The target is a CENP-V/GFA domain-containing protein from Gammaproteobacteria, with this sequence: MKHTLETYKGSCLCKEISFEVHGFEQHIAHCHCSMCRKFHGSAYGTLAKVHELTWLSGKELLKEYVAPNGTTRTFCSHCGSSIGFRSKGCSLSEIELALALFDEDIPVQIDAHIFTDYKSNWDEITSALPQYQEGRKLPD

Our starting binder is a nanobody, numbered sequentially along its chain: EVQLQASGGGLVQAGGSLRLSCAASRSLREFLSMGWYRQAPGKQRELVASIASDGGPYYPDSVKGRFAISRDNAENTVYLQMNSLKPEDTAVYYCNTFNPGGPSFWGQGTQVTVSS

Every structure and every effect on binding here is a computed prediction, and none has been measured.

We begin in the binder's CDR3 with Gly101→Asp, and predicted binding is far weaker. The glycine only grazes the target's Phe85 and Glu96, and with aspartate the nanobody can no longer be placed reliably, so we have no new contacts to read. A negative charge near Glu96 may be repelled, or the loop may need glycine's flexibility. The starting design remains the parent, the best design so far, on which the next mutation is made.

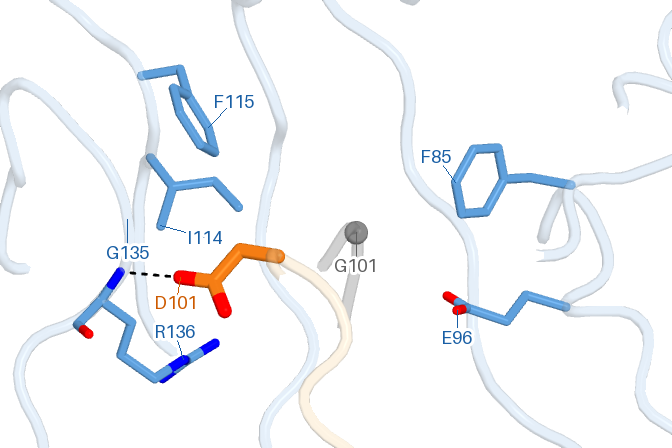
Gly101→Asp with the target's Phe85 and Glu96, showing the old side chain in gray, the new one in orange and target residues in blue. Throughout, dashed lines are the polar contacts of just the one model drawn; the text goes by what most predictions agree on, which may be fewer bonds.

The next step is Tyr58→Leu in CDR2, which is predicted to be severely damaging. Tyrosine rests against the target's His51 and hydrogen-bonds to its Glu52. The mutant gives no trustworthy model of the complex, but leucine has neither a ring nor a hydroxyl, which plausibly accounts for the loss. We keep the tyrosine.

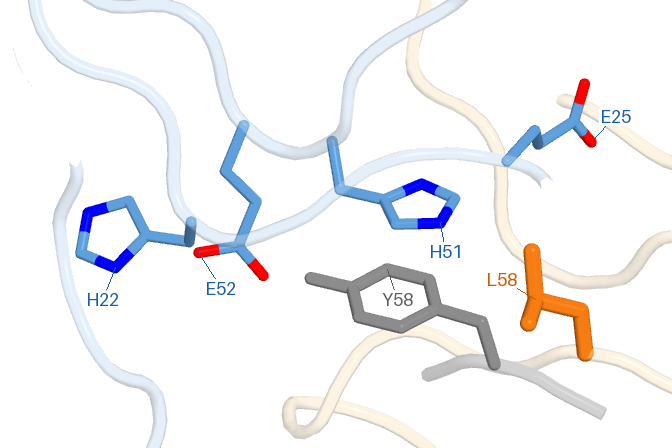
Tyr58→Leu, shown with the target's Glu25, His51 and Glu52.

In CDR1 we come to Leu32→Val, and predicted binding is stronger. Both side chains lie against the target's His27, while a contact between the binder's Pro60 and the target's Glu52 disappears. The smaller valine may sit more comfortably, though the contacts do not explain the gain. Val32 becomes part of the parent.

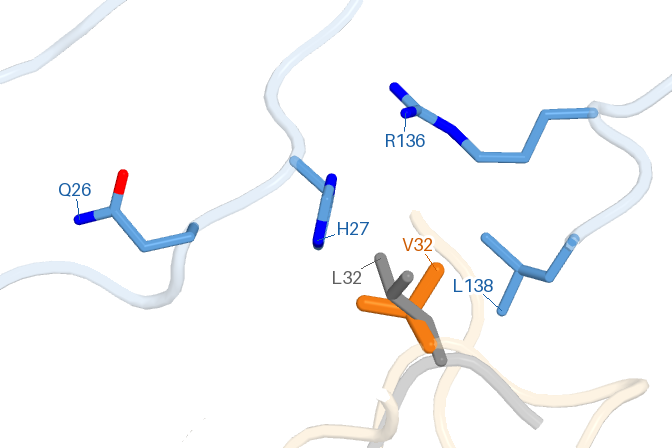
Leu32→Val beside the target's Gln26, His27 and Leu138.

Back in CDR3, Gly102→Arg is predicted to be damaging. Glycine lightly brushes the target's Phe85 and Ser87, whereas arginine reaches to its Gly135. Meanwhile the binder's Gly101 loses a backbone hydrogen bond to the target's Glu96. The long, charged side chain may disturb the loop for little return, and we leave it behind.

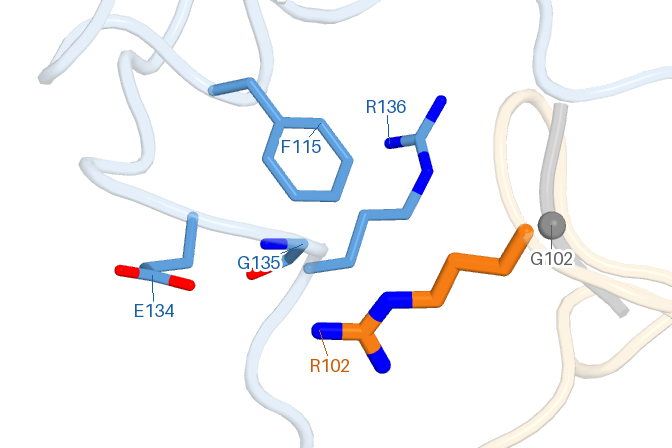
Gly102→Arg with the target's Phe115, Gly135 and Arg136.

Ser53→Gly, in CDR2, is predicted to be tolerated, with essentially no change. Either residue makes only glancing contact with the target's Leu138, and the binder's Asp54 stops leaning on the target's His27 at no evident cost. The serine side chain seems to contribute little, but with nothing gained, the parent stays as it is.

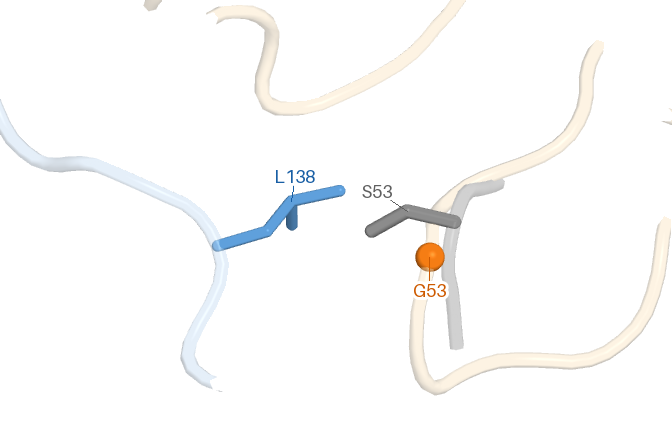
Ser53→Gly near the target's Leu138.

Now Tyr58→Leu comes up on the parent carrying Val32, and predicted binding is much weaker. This time there are contacts to inspect. Leucine still meets the target's His51, but the hydrogen bond to its Glu52 is gone, as is the one from the binder's Gly101 to the target's Glu96. Hydrophobic contact alone appears insufficient at this polar spot, so Tyr58 stays.

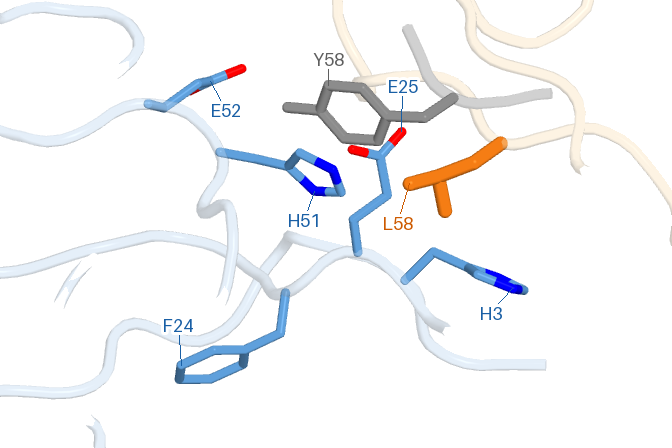
Tyr58→Leu in the Val32 background, with the target's Glu25, His51 and Glu52.

With Pro100→Asp in CDR3, predicted binding is stronger. Proline only skims the target's His27, Glu96 and Ile114, while aspartate forms a salt bridge with its Arg136. That charge pair is the likely source of the gain. The binder's Gly101 loses its hydrogen bond to Glu96 here too, so that bond looks dispensable. We carry Asp100 forward alongside Val32.

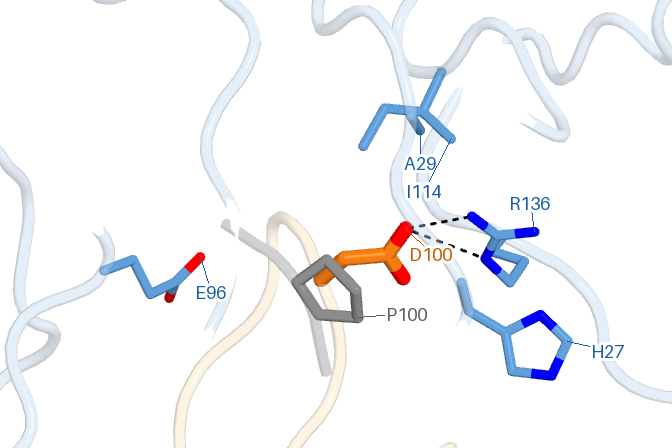
Pro100→Asp among the target's His27, Glu96, Ile114 and Arg136.

Further along the same loop, Pro103→Asn is predicted to be highly damaging. Neither residue does more than graze the target's Ser87, and the changes lie elsewhere. The binder's Asp100 gains contacts with the target's Gly135 and the backbone of Arg136, and the binder's Gly102 gains a hydrogen bond to Ser87. However, the binder's Val32 leaves the target's Leu138, and its framework residues Tyr37 and Arg45 lose hydrogen bonds to the target's Lys49 and Ser93, respectively. Proline's rigidity may hold a loop shape that lets the whole binder seat properly. We retain it.

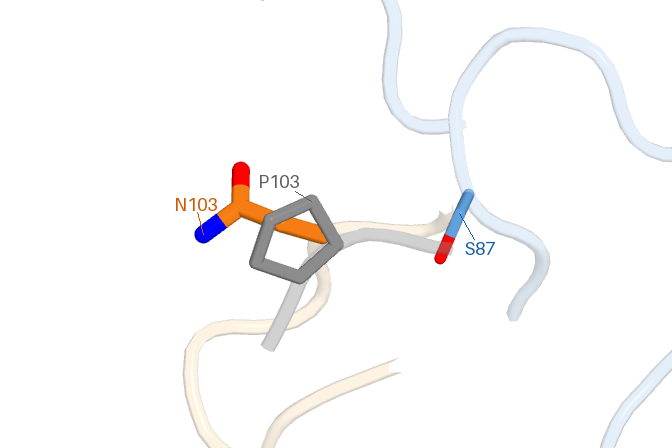
Pro103→Asn next to the target's Ser87.

The next mutation is Ser33→Gly in CDR1, and predicted binding is weaker. Serine has a faint contact with the target's Glu25, and glycine has no lasting partner. The binder also loses the contacts of Val32 with the target's Leu138 and of Asp54 with its His27, plus Tyr37's hydrogen bond to its Lys49. Serine may support these residues indirectly, and it remains in the parent.

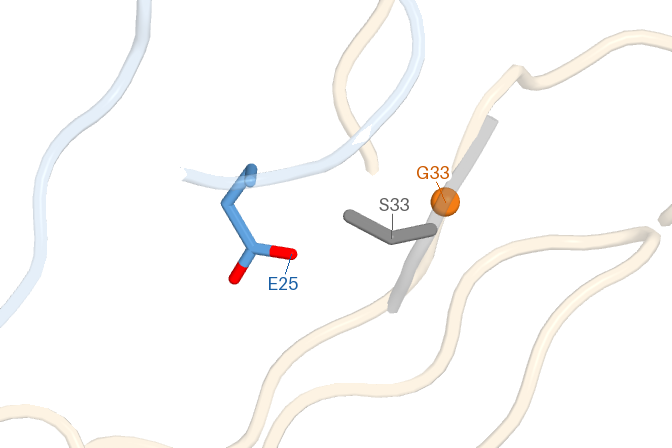
Ser33→Gly, shown with the target's Glu25.

Returning to CDR3, Asp100→Tyr is predicted to be very damaging. The tyrosine settles against the target's Ile28, but the salt bridge to Arg136 is lost. A bulky neutral ring seems a poor exchange for a matched charge, so we keep aspartate.

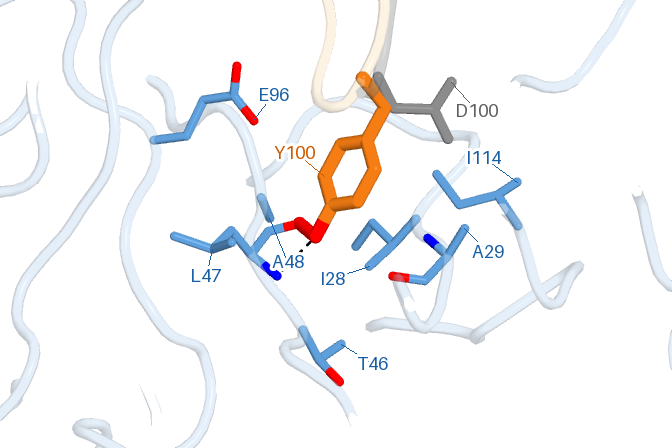
Asp100→Tyr with the target's Ile28, Leu47, Glu96 and Ile114.

When CDR1 receives Phe31→Arg, predicted binding is far weaker. Phenylalanine hardly meets the target's Leu138, yet the arginine variant has no dependable bound arrangement. So slight a contact cannot explain the result, although the ring might help organize the binder's own loop. The mutation is dropped.

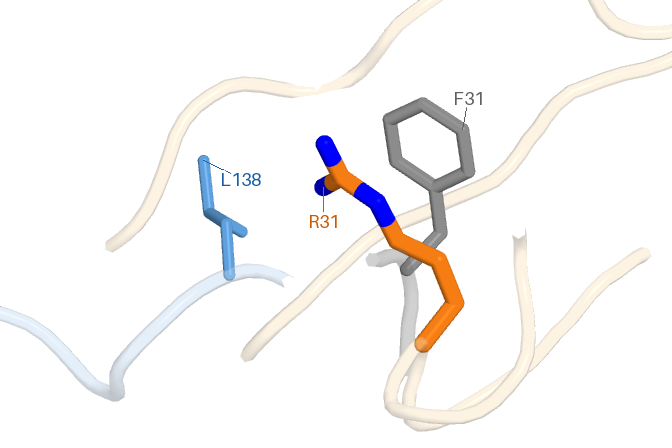
Phe31→Arg near the target's Leu138.

Our next step, Asp100→Arg in CDR3, is predicted to be severely damaging. Arginine lies along the target's Leu47 and Ile114 and forms a salt bridge with its Glu96. In exchange, the bridge to Arg136 goes, and the binder's Val32 loses touch with the target's Leu138. Salt bridges are apparently not interchangeable: taken with proline and tyrosine, this suggests that the position prefers a small acid paired with Arg136. Asp100 stays.

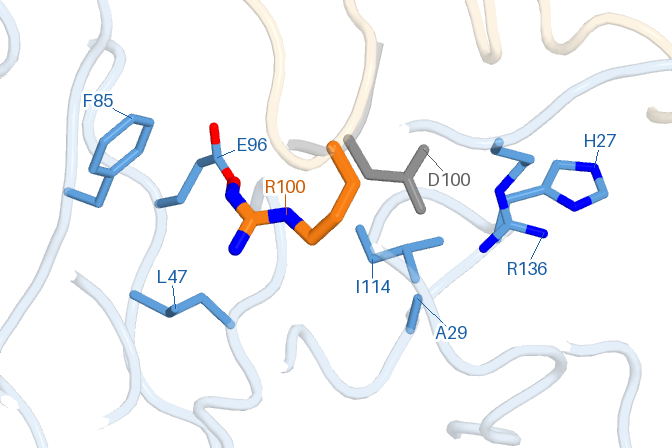
Asp100→Arg among the target's Leu47, Glu96, Ile114 and Arg136.

In CDR2, Ser53→Tyr is predicted to be advantageous. Where serine scarcely reaches the target's Leu138, tyrosine nestles against its His27, Leu138 and Pro139, although the binder's Val32 gives up its own contact with Leu138. The ring probably covers a surface that serine and glycine both leave open, which would explain why those two behave alike. Tyr53 joins Val32 and Asp100 in the parent.

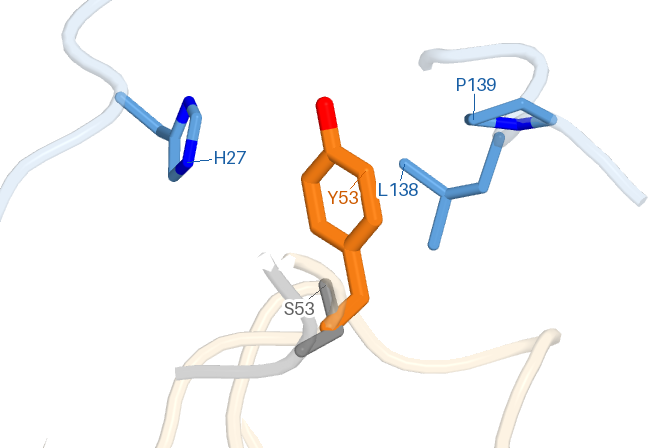
Ser53→Tyr with the target's His27, Leu138 and Pro139.

Near the start of CDR3 we have Phe98→Val, and predicted binding is weaker. Phenylalanine spans the target's Lys49 and Glu96, while valine reaches only Lys49. The binder's Tyr37 also loses its hydrogen bond to that lysine, though its Asp100 gains one to the backbone of the target's Arg136. Valine is probably too short to replace the ring, and we do not keep it.

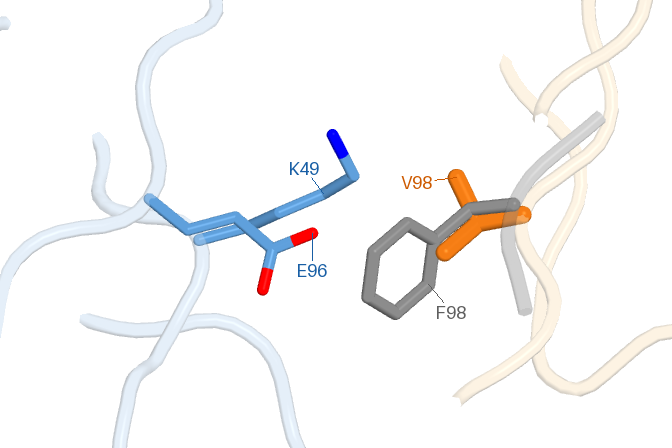
Phe98→Val beside the target's Lys49 and Glu96.

Ser33→Arg, in CDR1, is predicted to be damaging. Arginine turns a faint contact with the target's Glu25 into close packing and a salt bridge, and it hydrogen-bonds to the backbone of the target's Gln26. The binder's Val32 even regains the target's Leu138. But as with glycine here, the binder's Tyr37 loses its hydrogen bond to the target's Lys49, which may matter more than the additions. The parent keeps its serine.

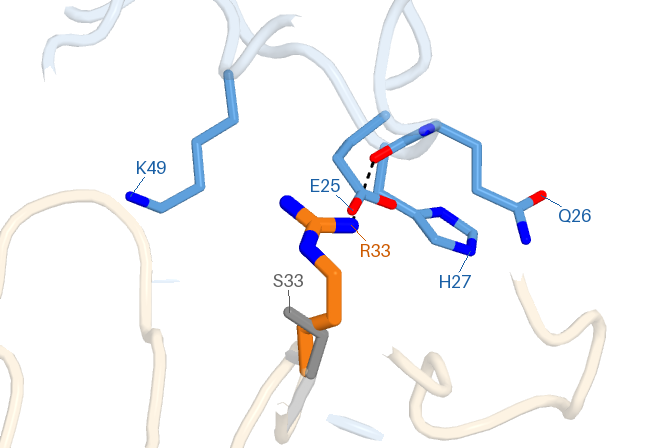
Ser33→Arg with the target's Glu25, Gln26 and Lys49.

With Tyr53→Phe in CDR2, predicted binding is about the same. Phenylalanine covers the same target residues, His27, Leu138 and Pro139, and the binder's Val32 touches Leu138 again. This suggests that the ring does the work and the hydroxyl adds little. Tyr53 stays in the parent.

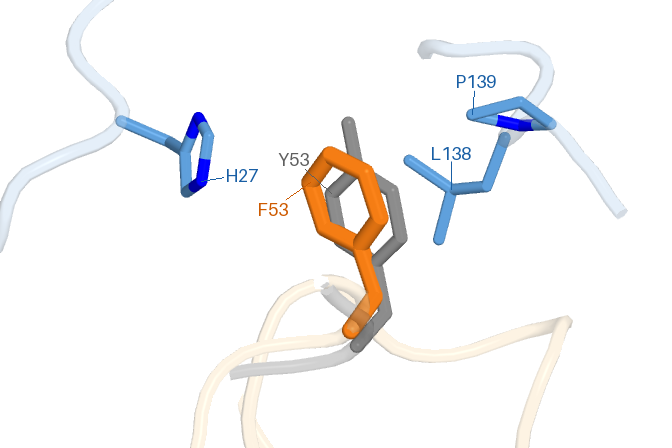
Tyr53→Phe, shown with the target's His27, Leu138 and Pro139.

Then comes Phe98→Ile in CDR3, and predicted binding is weaker. Like valine, isoleucine keeps the contact with the target's Lys49 but misses Glu96, and here the binder's Ser104 also loses a hydrogen bond to the target's Ser87. A branched aliphatic side chain apparently cannot match the reach of the flat ring, so Phe98 remains.

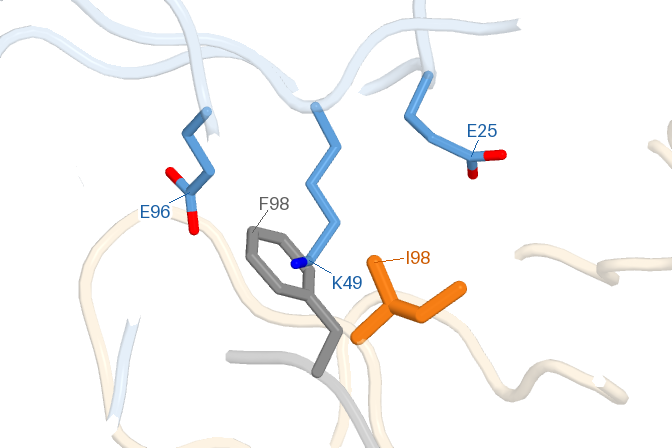
Phe98→Ile with the target's Glu25, Lys49 and Glu96.

The best design overall therefore carries Leu32→Val, Ser53→Tyr and Pro100→Asp. Its predicted binding is far stronger than that of the starting nanobody, and its interface is modelled with confidence.

Here is its sequence: EVQLQASGGGLVQAGGSLRLSCAASRSLREFVSMGWYRQAPGKQRELVASIAYDGGPYYPDSVKGRFAISRDNAENTVYLQMNSLKPEDTAVYYCNTFNDGGPSFWGQGTQVTVSS

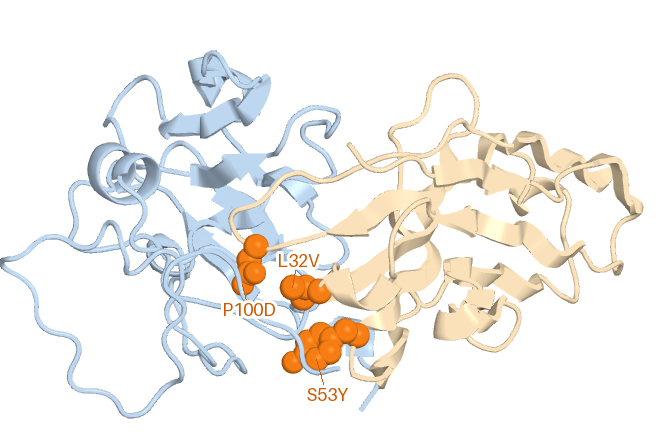
The whole final complex, with the target in pale blue, the binder in pale orange and the side chains from Leu32→Val, Ser53→Tyr and Pro100→Asp as orange spheres.

So what does this target want from a binder? The predictions favor a small acidic side chain at binder position 100, paired with the target's Arg136, and valine over leucine at 32, against its His27. They also favor aromatic residues: tyrosine or phenylalanine at 53 to cover the target's His27, Leu138 and Pro139, tyrosine at 58 to engage both its His51 and Glu52, and phenylalanine at 98 to span its Lys49 and Glu96.

The framework shares the modelled interface. Its Tyr37 hydrogen-bonds to the target's Lys49, its Arg45 pairs with the target's Glu94, and its Trp106 lies on the target's loop around Cys90. From the binder's CDRs, Ser50, Asp54 and Ser104 add hydrogen bonds to the target's Glu25, His27 and Ser87, respectively. None of these binder positions is mutated here, so their importance is inferred from contacts alone.

The predictions argue against aliphatic replacements at binder positions 58 and 98, and against tyrosine or arginine at 100. They also favor keeping the binder's Phe31, Ser33, Gly101, Gly102 and Pro103, which have little direct contact with the target, yet where every replacement tried is predicted to be damaging. Even a new salt bridge can accompany weaker predicted binding when existing contacts are lost along the way.